Student: The target is bacterial 6-carboxy-5,6,7,8-tetrahydropterin synthase: MSLSTTSEIRVTRVVDFCAAHRYHSDALSEEENARLFGKCHRPHGHGHNYRLEVTVGGPVDPITGMVINLADLDRILREQVIDQLDHSFLNHDIDHFAAVVPTTENIVLWLVDMLEPVLGAIGVSLRHLRLHESDTLFAEVEL

The starting binder is a nanobody: QVQLQESGGGLVQAGGSLRLSCAASGNILSGRSMGWYRQAPGKEREFVAAILGNGKTVYADSVKGRFTISRDNAKNTVYLQMNSLKPEDTAVYYCASFRLNYWGQGTQVTVSS

A model of the two together, with the target as the first chain:
Amino acid sequence: MSLSTTSEIRVTRVVDFCAAHRYHSDALSEEENARLFGKCHRPHGHGHNYRLEVTVGGPVDPITGMVINLADLDRILREQVIDQLDHSFLNHDIDHFAAVVPTTENIVLWLVDMLEPVLGAIGVSLRHLRLHESDTLFAEVEL
Amino acid sequence: QVQLQESGGGLVQAGGSLRLSCAASGNILSGRSMGWYRQAPGKEREFVAAILGNGKTVYADSVKGRFTISRDNAKNTVYLQMNSLKPEDTAVYYCASFRLNYWGQGTQVTVSS
């Protein structure tokens, strides 16, 4: 059904961070890890300059003209994304990634878990995340 | 599959307290955020509180200082301690797993004036 009385507008904020990681699973032998993950399994890790696109949705507030206060969105992204991930070694600095391989896909899923409740607390919906590991590689989720 | 079962609702006088429980079963993934929503008759569902996978808590402004969310990992259970209850807290309270979009059946909380 069309939302003819209220329309949803999407707003996208882009943030950058750098992080290092290593691909390793305790469920695999060392030989399997090396074969499957190749250079991504090197013991000292490697890093990427990530770019995250965060899209939220909601109606435009008739008094303020905003879907979300951008200062609030920027604070949320700083606290939930930048402060946790920027300049980190994911496997060692984020408890979740001690046990879960920190692939681009798994980082996106973790970000949904970290962002959706906080955005919900201020009345907006998370609609889409896209995480670029490089200029030519990204993972994304539509919500 | 995550199966969620709420309990602890009831009738309470304003100023009173209740503790809601949400027992989760099935294949629970480590690091999952869990939370509570509520819906009063004729109103849209609204966010109440969440406990994130990293243990941090988030609250709607209307409940900050009065409600406390917690998790007991050994029992695979999430709790919502509701203190200083007000008539406007009257609603059906739902436990939710955010990423899986699962809802429990809800538990009724009624706060009399």

Tutor: Every structure and every effect on binding here is a computational judgment of a predicted interface, not a measurement.

Student: The first round is p.Tyr59Ile, numbering sequentially along the chain. The binder's Tyr59, in CDR2, only grazes target Ala121. Does the mutation make it a weaker binder?

Tutor: No, predicted binding is about unchanged. Ile59 has no lasting contact with the target, so that grazing touch probably matters little. The starting design remains the current lead.

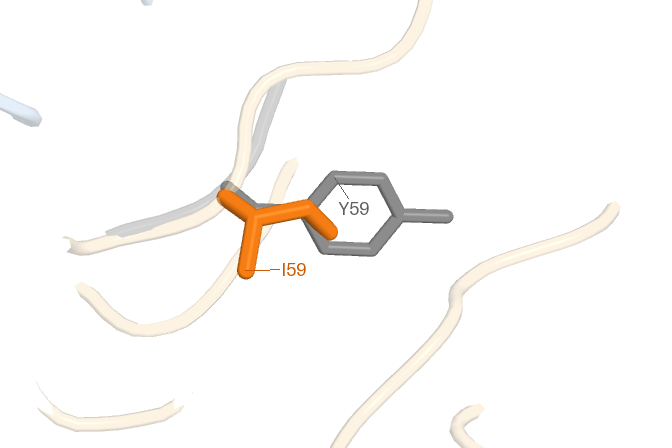
The p.Tyr59Ile site, with the old side chain gray and the new one orange; target residues, blue in close-ups, are too distant to be drawn here. Here and below, any dashes link polar atoms that lie close in one sampled model; a bond that most other predictions lack is treated as absent in the text.

Student: In CDR3, Asn101 has no steady partner on the target. Is the p.Asn101Arg variant going to bind worse?

Tutor: No, it is predicted to bind better, and it becomes the current lead. Arg101 forms a salt bridge with target Glu116 and rests against target Leu143, while binder Arg99 gains a backbone hydrogen bond to target Asp113. The long, positive side chain seems to reach an acid that asparagine cannot.

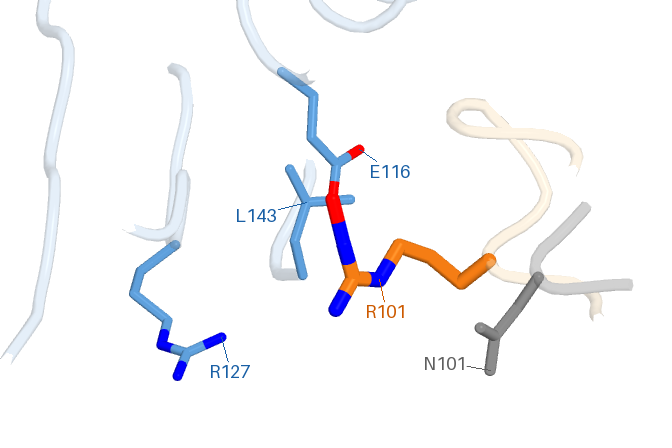
The p.Asn101Arg site with target Glu116, Arg127 and Leu143.

Student: Leu52 in CDR2 lies against target Pro117. Where does p.Leu52Glu stand relative to the current lead?

Tutor: Far behind in the predictions, so leucine stays. No reliable binding pose emerges, leaving no new contacts to read. A plausible cause is the cost of burying a charge against proline's nonpolar ring.

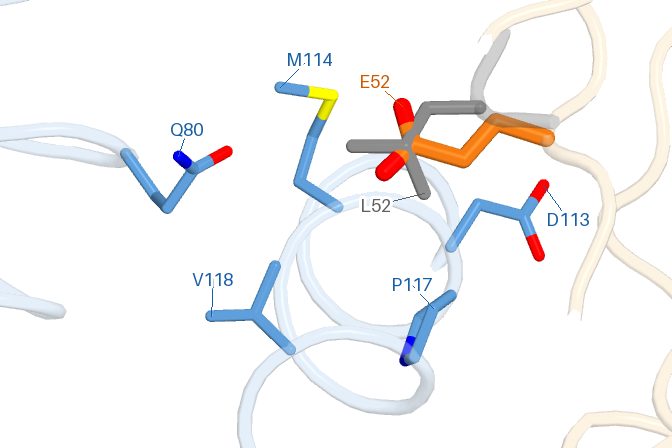
The p.Leu52Glu site with target Gln80, Asp113, Met114, Pro117 and Val118.

Student: Next, p.Gly31Ala comes with p.Leu52Phe. Gly31 in CDR1 brushes target His96 and Asp113, and binder Leu52 sits on target Pro117. Is the pair a help, a hindrance or neither?

Tutor: A large predicted hindrance, and neither is kept. The binder cannot be placed with confidence. Phenylalanine may be too bulky for leucine's space, but the two mutations are not tested separately.

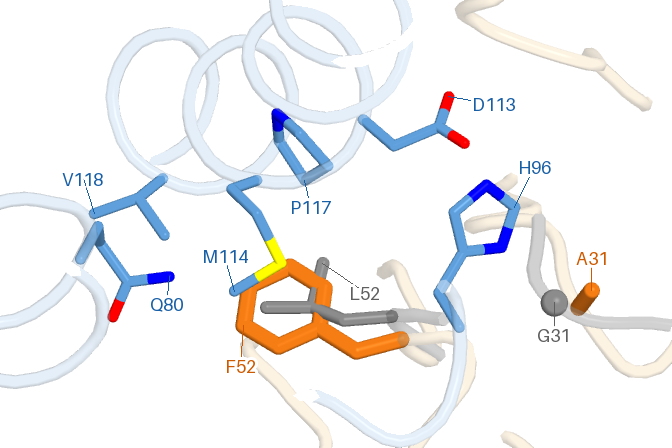
The p.Gly31Ala and p.Leu52Phe sites with target Gln80, His96, Asp113, Met114, Pro117 and Val118.

Student: Now p.Gly31Leu comes with p.Arg32Tyr, both in CDR1. Gly31 lightly touches target His96 and Asp113, and Arg32 just reaches that aspartate. Is this an upgrade?

Tutor: Yes, a predicted upgrade, and both join the current lead. Leu31 and Tyr32 each pack against target His96. Binder Ser33 gains a hydrogen bond to target Asp113, though binder Phe98 loses its packing against target Glu116. Covering the histidine ring probably helps, but neither mutation can take the credit alone.

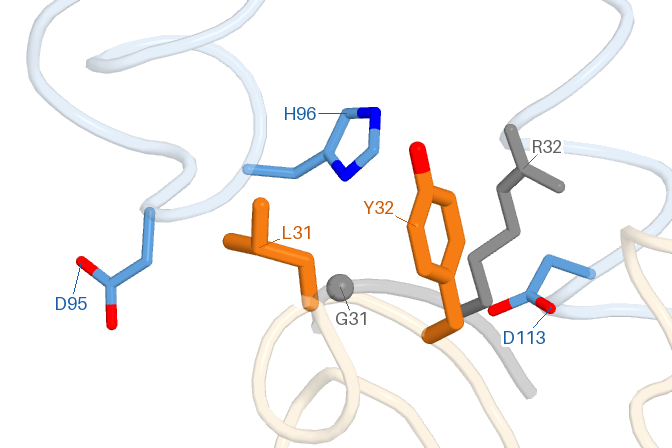
The p.Gly31Leu and p.Arg32Tyr sites with target Asp95, His96 and Asp113.

Student: Asn54 in CDR2 hydrogen-bonds to target Gln84. Does p.Asn54Tyr weaken binding?

Tutor: Yes, modelled binding is far weaker, so asparagine stays. Tyr54 hydrogen-bonds to target Gln80 and leans on target Gln84 and Met114. Those contacts look reasonable and do not explain the loss, although the large ring may be hard to accommodate.

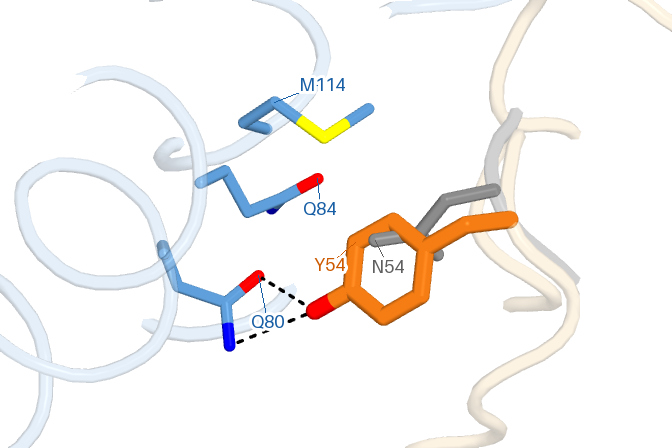
The p.Asn54Tyr site with target Gln80, Gln84 and Met114.

Student: With p.Leu52Asn, the binder's leucine on target Pro117 becomes a neutral, polar residue. Is this variant going to bind worse?

Tutor: Yes, far worse by prediction, and it is dropped. It has no trustworthy pose. Since asparagine fails as glutamate does, charge alone cannot be the problem; the position probably needs a nonpolar side chain that fits the proline.

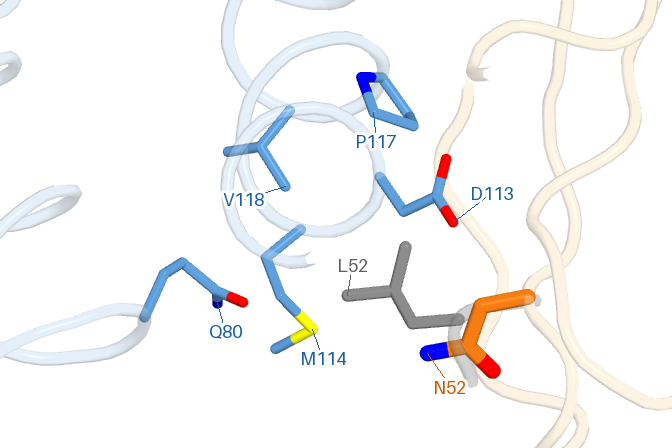
The p.Leu52Asn site with target Gln80, Asp113, Met114, Pro117 and Val118.

Student: Binder Tyr59 skims target Ala121. Where does p.Tyr59Met stand against the current lead?

Tutor: About level in predicted binding, so tyrosine is retained. Met59 makes the same faint contact. With isoleucine also tolerated, this position appears peripheral.

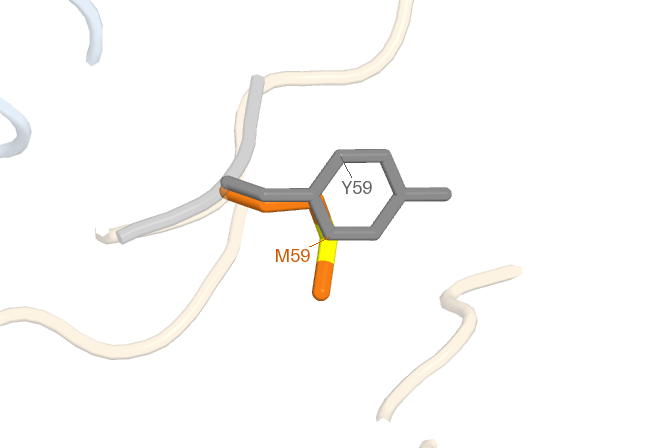
The p.Tyr59Met site, with no target residue near enough to draw.

Student: Arg99 in CDR3 lies against target Leu109 and Asp113, with a backbone hydrogen bond to the latter. What is your verdict on p.Arg99Ala: help, hindrance or neither?

Tutor: A predicted help, and it enters the current lead. Ala99 keeps those contacts and adds target Val112. Binder Phe98 settles back against target Glu116, although binder Leu31 stops packing against target His96 and binder Ser33 loses one hydrogen bond to target Asp113. A methyl group likely fits this partly nonpolar stretch of helix better than a long, charged chain.

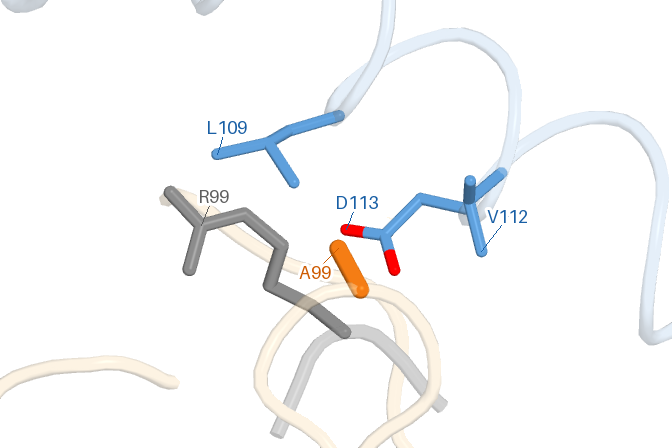
The p.Arg99Ala site with target Leu109, Val112 and Asp113.

Student: Binder Leu31 now makes a backbone hydrogen bond to target His96. Is p.Leu31Phe an upgrade?

Tutor: No, it is computed to be a sideways move, and leucine stays. Phe31 keeps the bond and spreads over the target's Asp95, His96 and Ala99. Extra contact brings no evident benefit here, perhaps because the backbone bond, which both residues make, matters more.

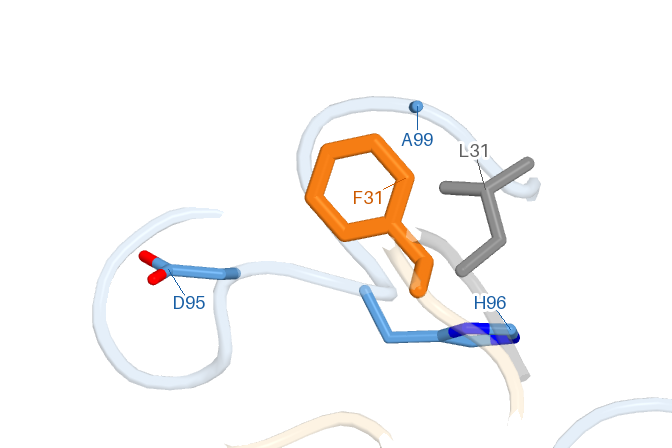
The p.Leu31Phe site with target Asp95, His96 and Ala99.

Student: The next round pairs p.Asn54Leu with p.Phe98Trp. Binder Asn54 now only brushes target Gln84 and Met114, while Phe98 in CDR3 rests on target Glu116 and Pro117. Does the pair weaken binding?

Tutor: Yes, predicted binding is much weaker, and both are discarded. No dependable pose is found. Losing a polar group in CDR2 or enlarging the ring in CDR3 could each be responsible, and this round cannot separate them.

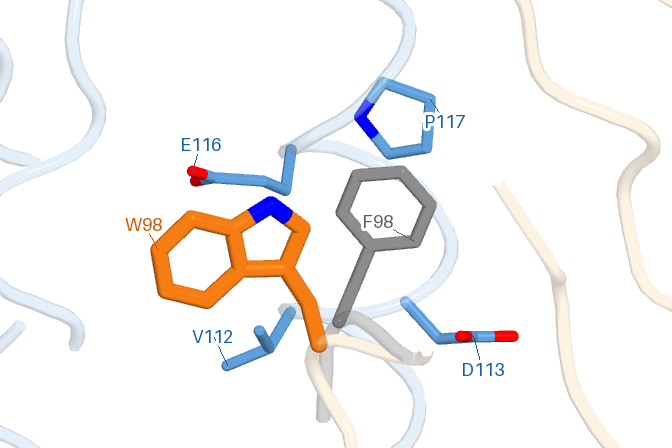
The p.Phe98Trp site with target Val112, Asp113, Glu116 and Pro117.

Student: Then p.Gly53Pro comes with p.Ala99Arg. Gly53 in CDR2 grazes target Met114. Binder Ala99 sits against target Leu109, Val112 and Asp113, with a backbone bond to the aspartate. Is this variant going to bind worse?

Tutor: Yes, it is expected to bind far worse, so the current lead stands. Arg99 forms a salt bridge with target Asp113 but loses the backbone bond and the Val112 contact. Pro53 presses on that same aspartate, and CDR1's contacts shift, with Tyr32 coming off target His96. Arginine's earlier showing against alanine suggests it contributes, and proline may also strain CDR2.

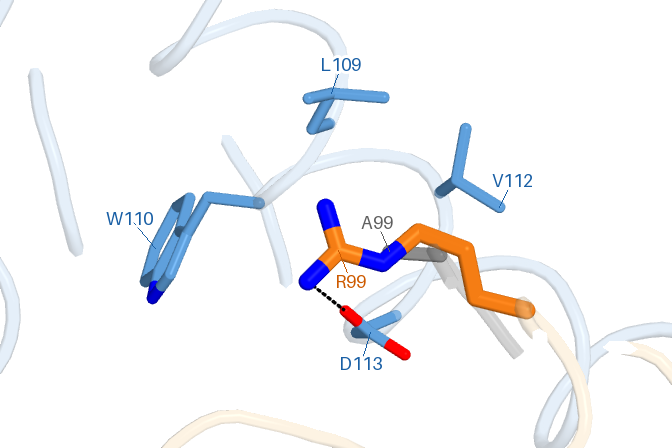
The p.Ala99Arg site with target Leu109, Trp110, Val112 and Asp113.

Student: Ser33 in CDR1 nestles against target Asp113, with hydrogen bonds involving the backbone of each. Where does p.Ser33Tyr stand relative to the current lead?

Tutor: Far behind, as modelled, and it is not kept. Tyr33 contacts target Asp113 and Pro117 but makes none of those bonds. Binder Tyr37 gains a hydrogen bond to target Glu116, while binder Phe98 loses its hold on target Glu116 and Pro117. The ring probably both disrupts a polar anchor and displaces CDR3.

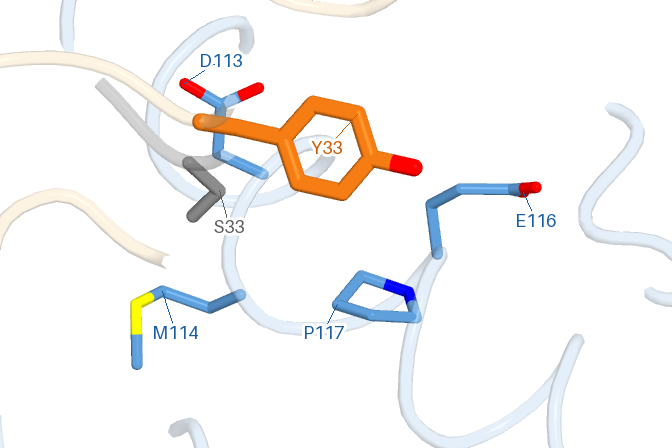
The p.Ser33Tyr site with target Asp113, Met114, Glu116 and Pro117.

Student: Binder Ala99 still touches target Leu109, Val112 and Asp113, with its backbone bond intact. Is p.Ala99Lys a help, a hindrance or neither?

Tutor: A major hindrance to predicted binding, so alanine stays. Lys99 has only a glancing contact with target Asp113, and the packing and backbone bond are gone. As with arginine, a nearby acid does not seem to compensate for a long side chain's poor fit.

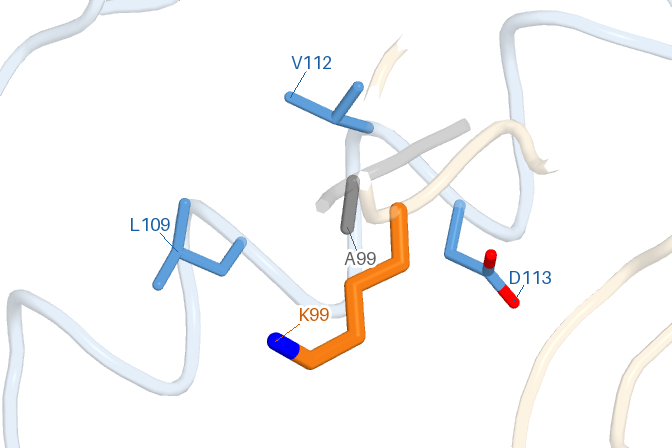
The p.Ala99Lys site with target Leu109, Val112 and Asp113.

Student: Leu29 in CDR1 makes no consistent contact with the target. Is p.Leu29Val an upgrade?

Tutor: Yes, it is a computed upgrade and becomes part of the current lead. Val29 has no steady target contact either, so the contacts do not explain the gain. An effect on the loop's shape is possible, but that is a guess.

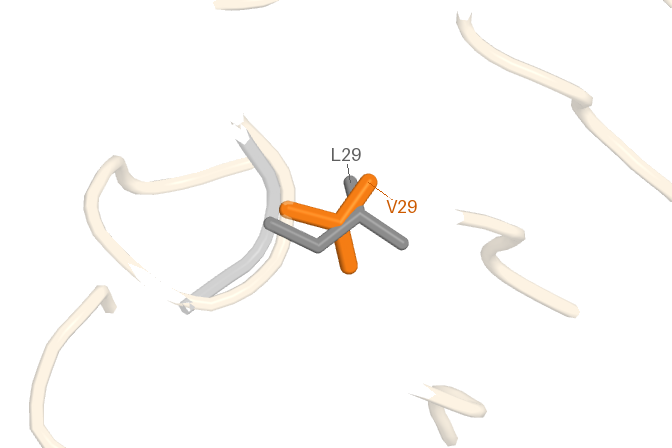
The p.Leu29Val site, with no target residue close enough to show.

Student: Binder Phe98 now lies against target Asp113, Glu116 and Pro117. Does p.Phe98Trp alone make a weaker binder?

Tutor: Yes, weaker by prediction, so phenylalanine stays. Trp98 keeps target Glu116 and Pro117 but loses Asp113. Binder Ala50 also comes away from target Pro117, and binder Ala99 from target Leu109. The larger ring may pry its neighbours off the helix, which could account for part of the earlier loss alongside p.Asn54Leu.

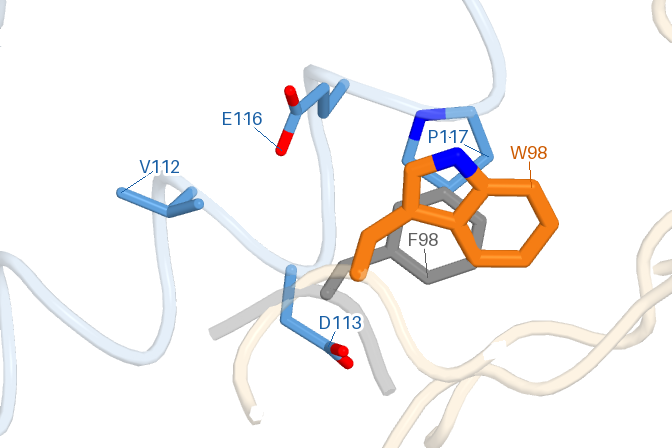
The p.Phe98Trp site with target Val112, Asp113, Glu116 and Pro117.

Student: Binder Ser33 remains tucked against target Asp113 and hydrogen-bonded to it. Is the p.Ser33Gln variant going to bind worse?

Tutor: Yes, it is predicted to bind worse, and serine is retained. Gln33 keeps its own backbone bond to target Asp113 but loses the bond to that residue's backbone. It reaches target Pro117 and, like binder Tyr37, hydrogen-bonds to target Glu116. Meanwhile, the binder loses Arg101's salt bridge, Ala99's backbone bond and Phe98's contact with the proline. As with tyrosine, extra size seems to come at CDR3's expense.

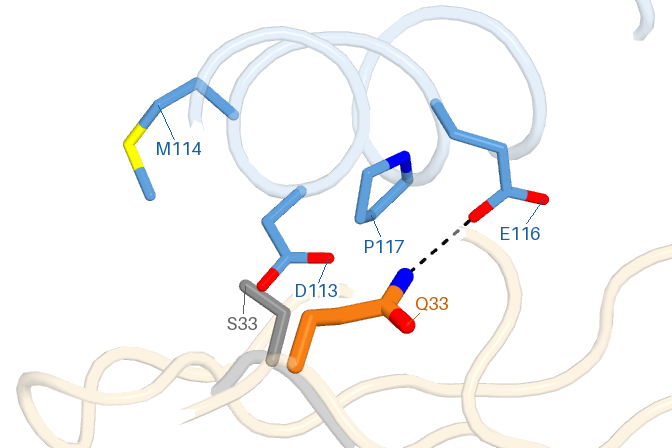
The p.Ser33Gln site with target Asp113, Met114, Glu116 and Pro117.

Student: Which design is best overall?

Tutor: The one carrying p.Leu29Val, p.Gly31Leu, p.Arg32Tyr, p.Arg99Ala and p.Asn101Arg. It is predicted to bind far better than the start, with a confidently modelled interface: QVQLQESGGGLVQAGGSLRLSCAASGNIVSLYSMGWYRQAPGKEREFVAAILGNGKTVYADSVKGRFTISRDNAKNTVYLQMNSLKPEDTAVYYCASFALRYWGQGTQVTVSS

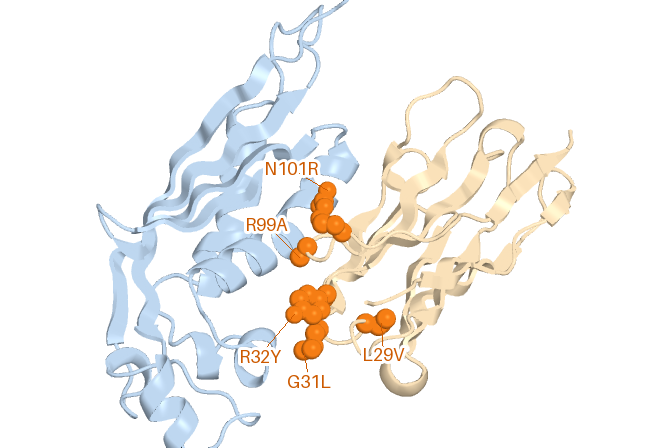
The whole final complex, with the target pale blue, the binder pale orange and the side chains that differ from the start as orange spheres.

Student: What does this target want from a binder?

Tutor: The predictions favor a close fit along the target's helical stretch from Leu109 to Ala121. Target Asp113 takes hydrogen bonds from the binder's small Ser33 and the backbone of its Ala99, which also meets target Leu109 and Val112. Target Pro117 is surrounded by the binder's nonpolar Phe47, Ala50, Leu52 and Phe98, with binder Val58 on neighbouring Val118.

They also favor arginine at binder position 101 to pair with target Glu116, and the binder's Leu31 and Tyr32 together at target His96. Phenylalanine serves about equally at binder position 31, position 59 tolerates both replacements tried, and valine is preferred at 29 for unclear reasons.

On the binder, the predictions argue against polar residues at 52, larger side chains at 33, long positive ones at 99, tyrosine at 54 and tryptophan at 98. They favor preserving the snug fit and its backbone hydrogen bonds over adding bulk for the sake of new contacts.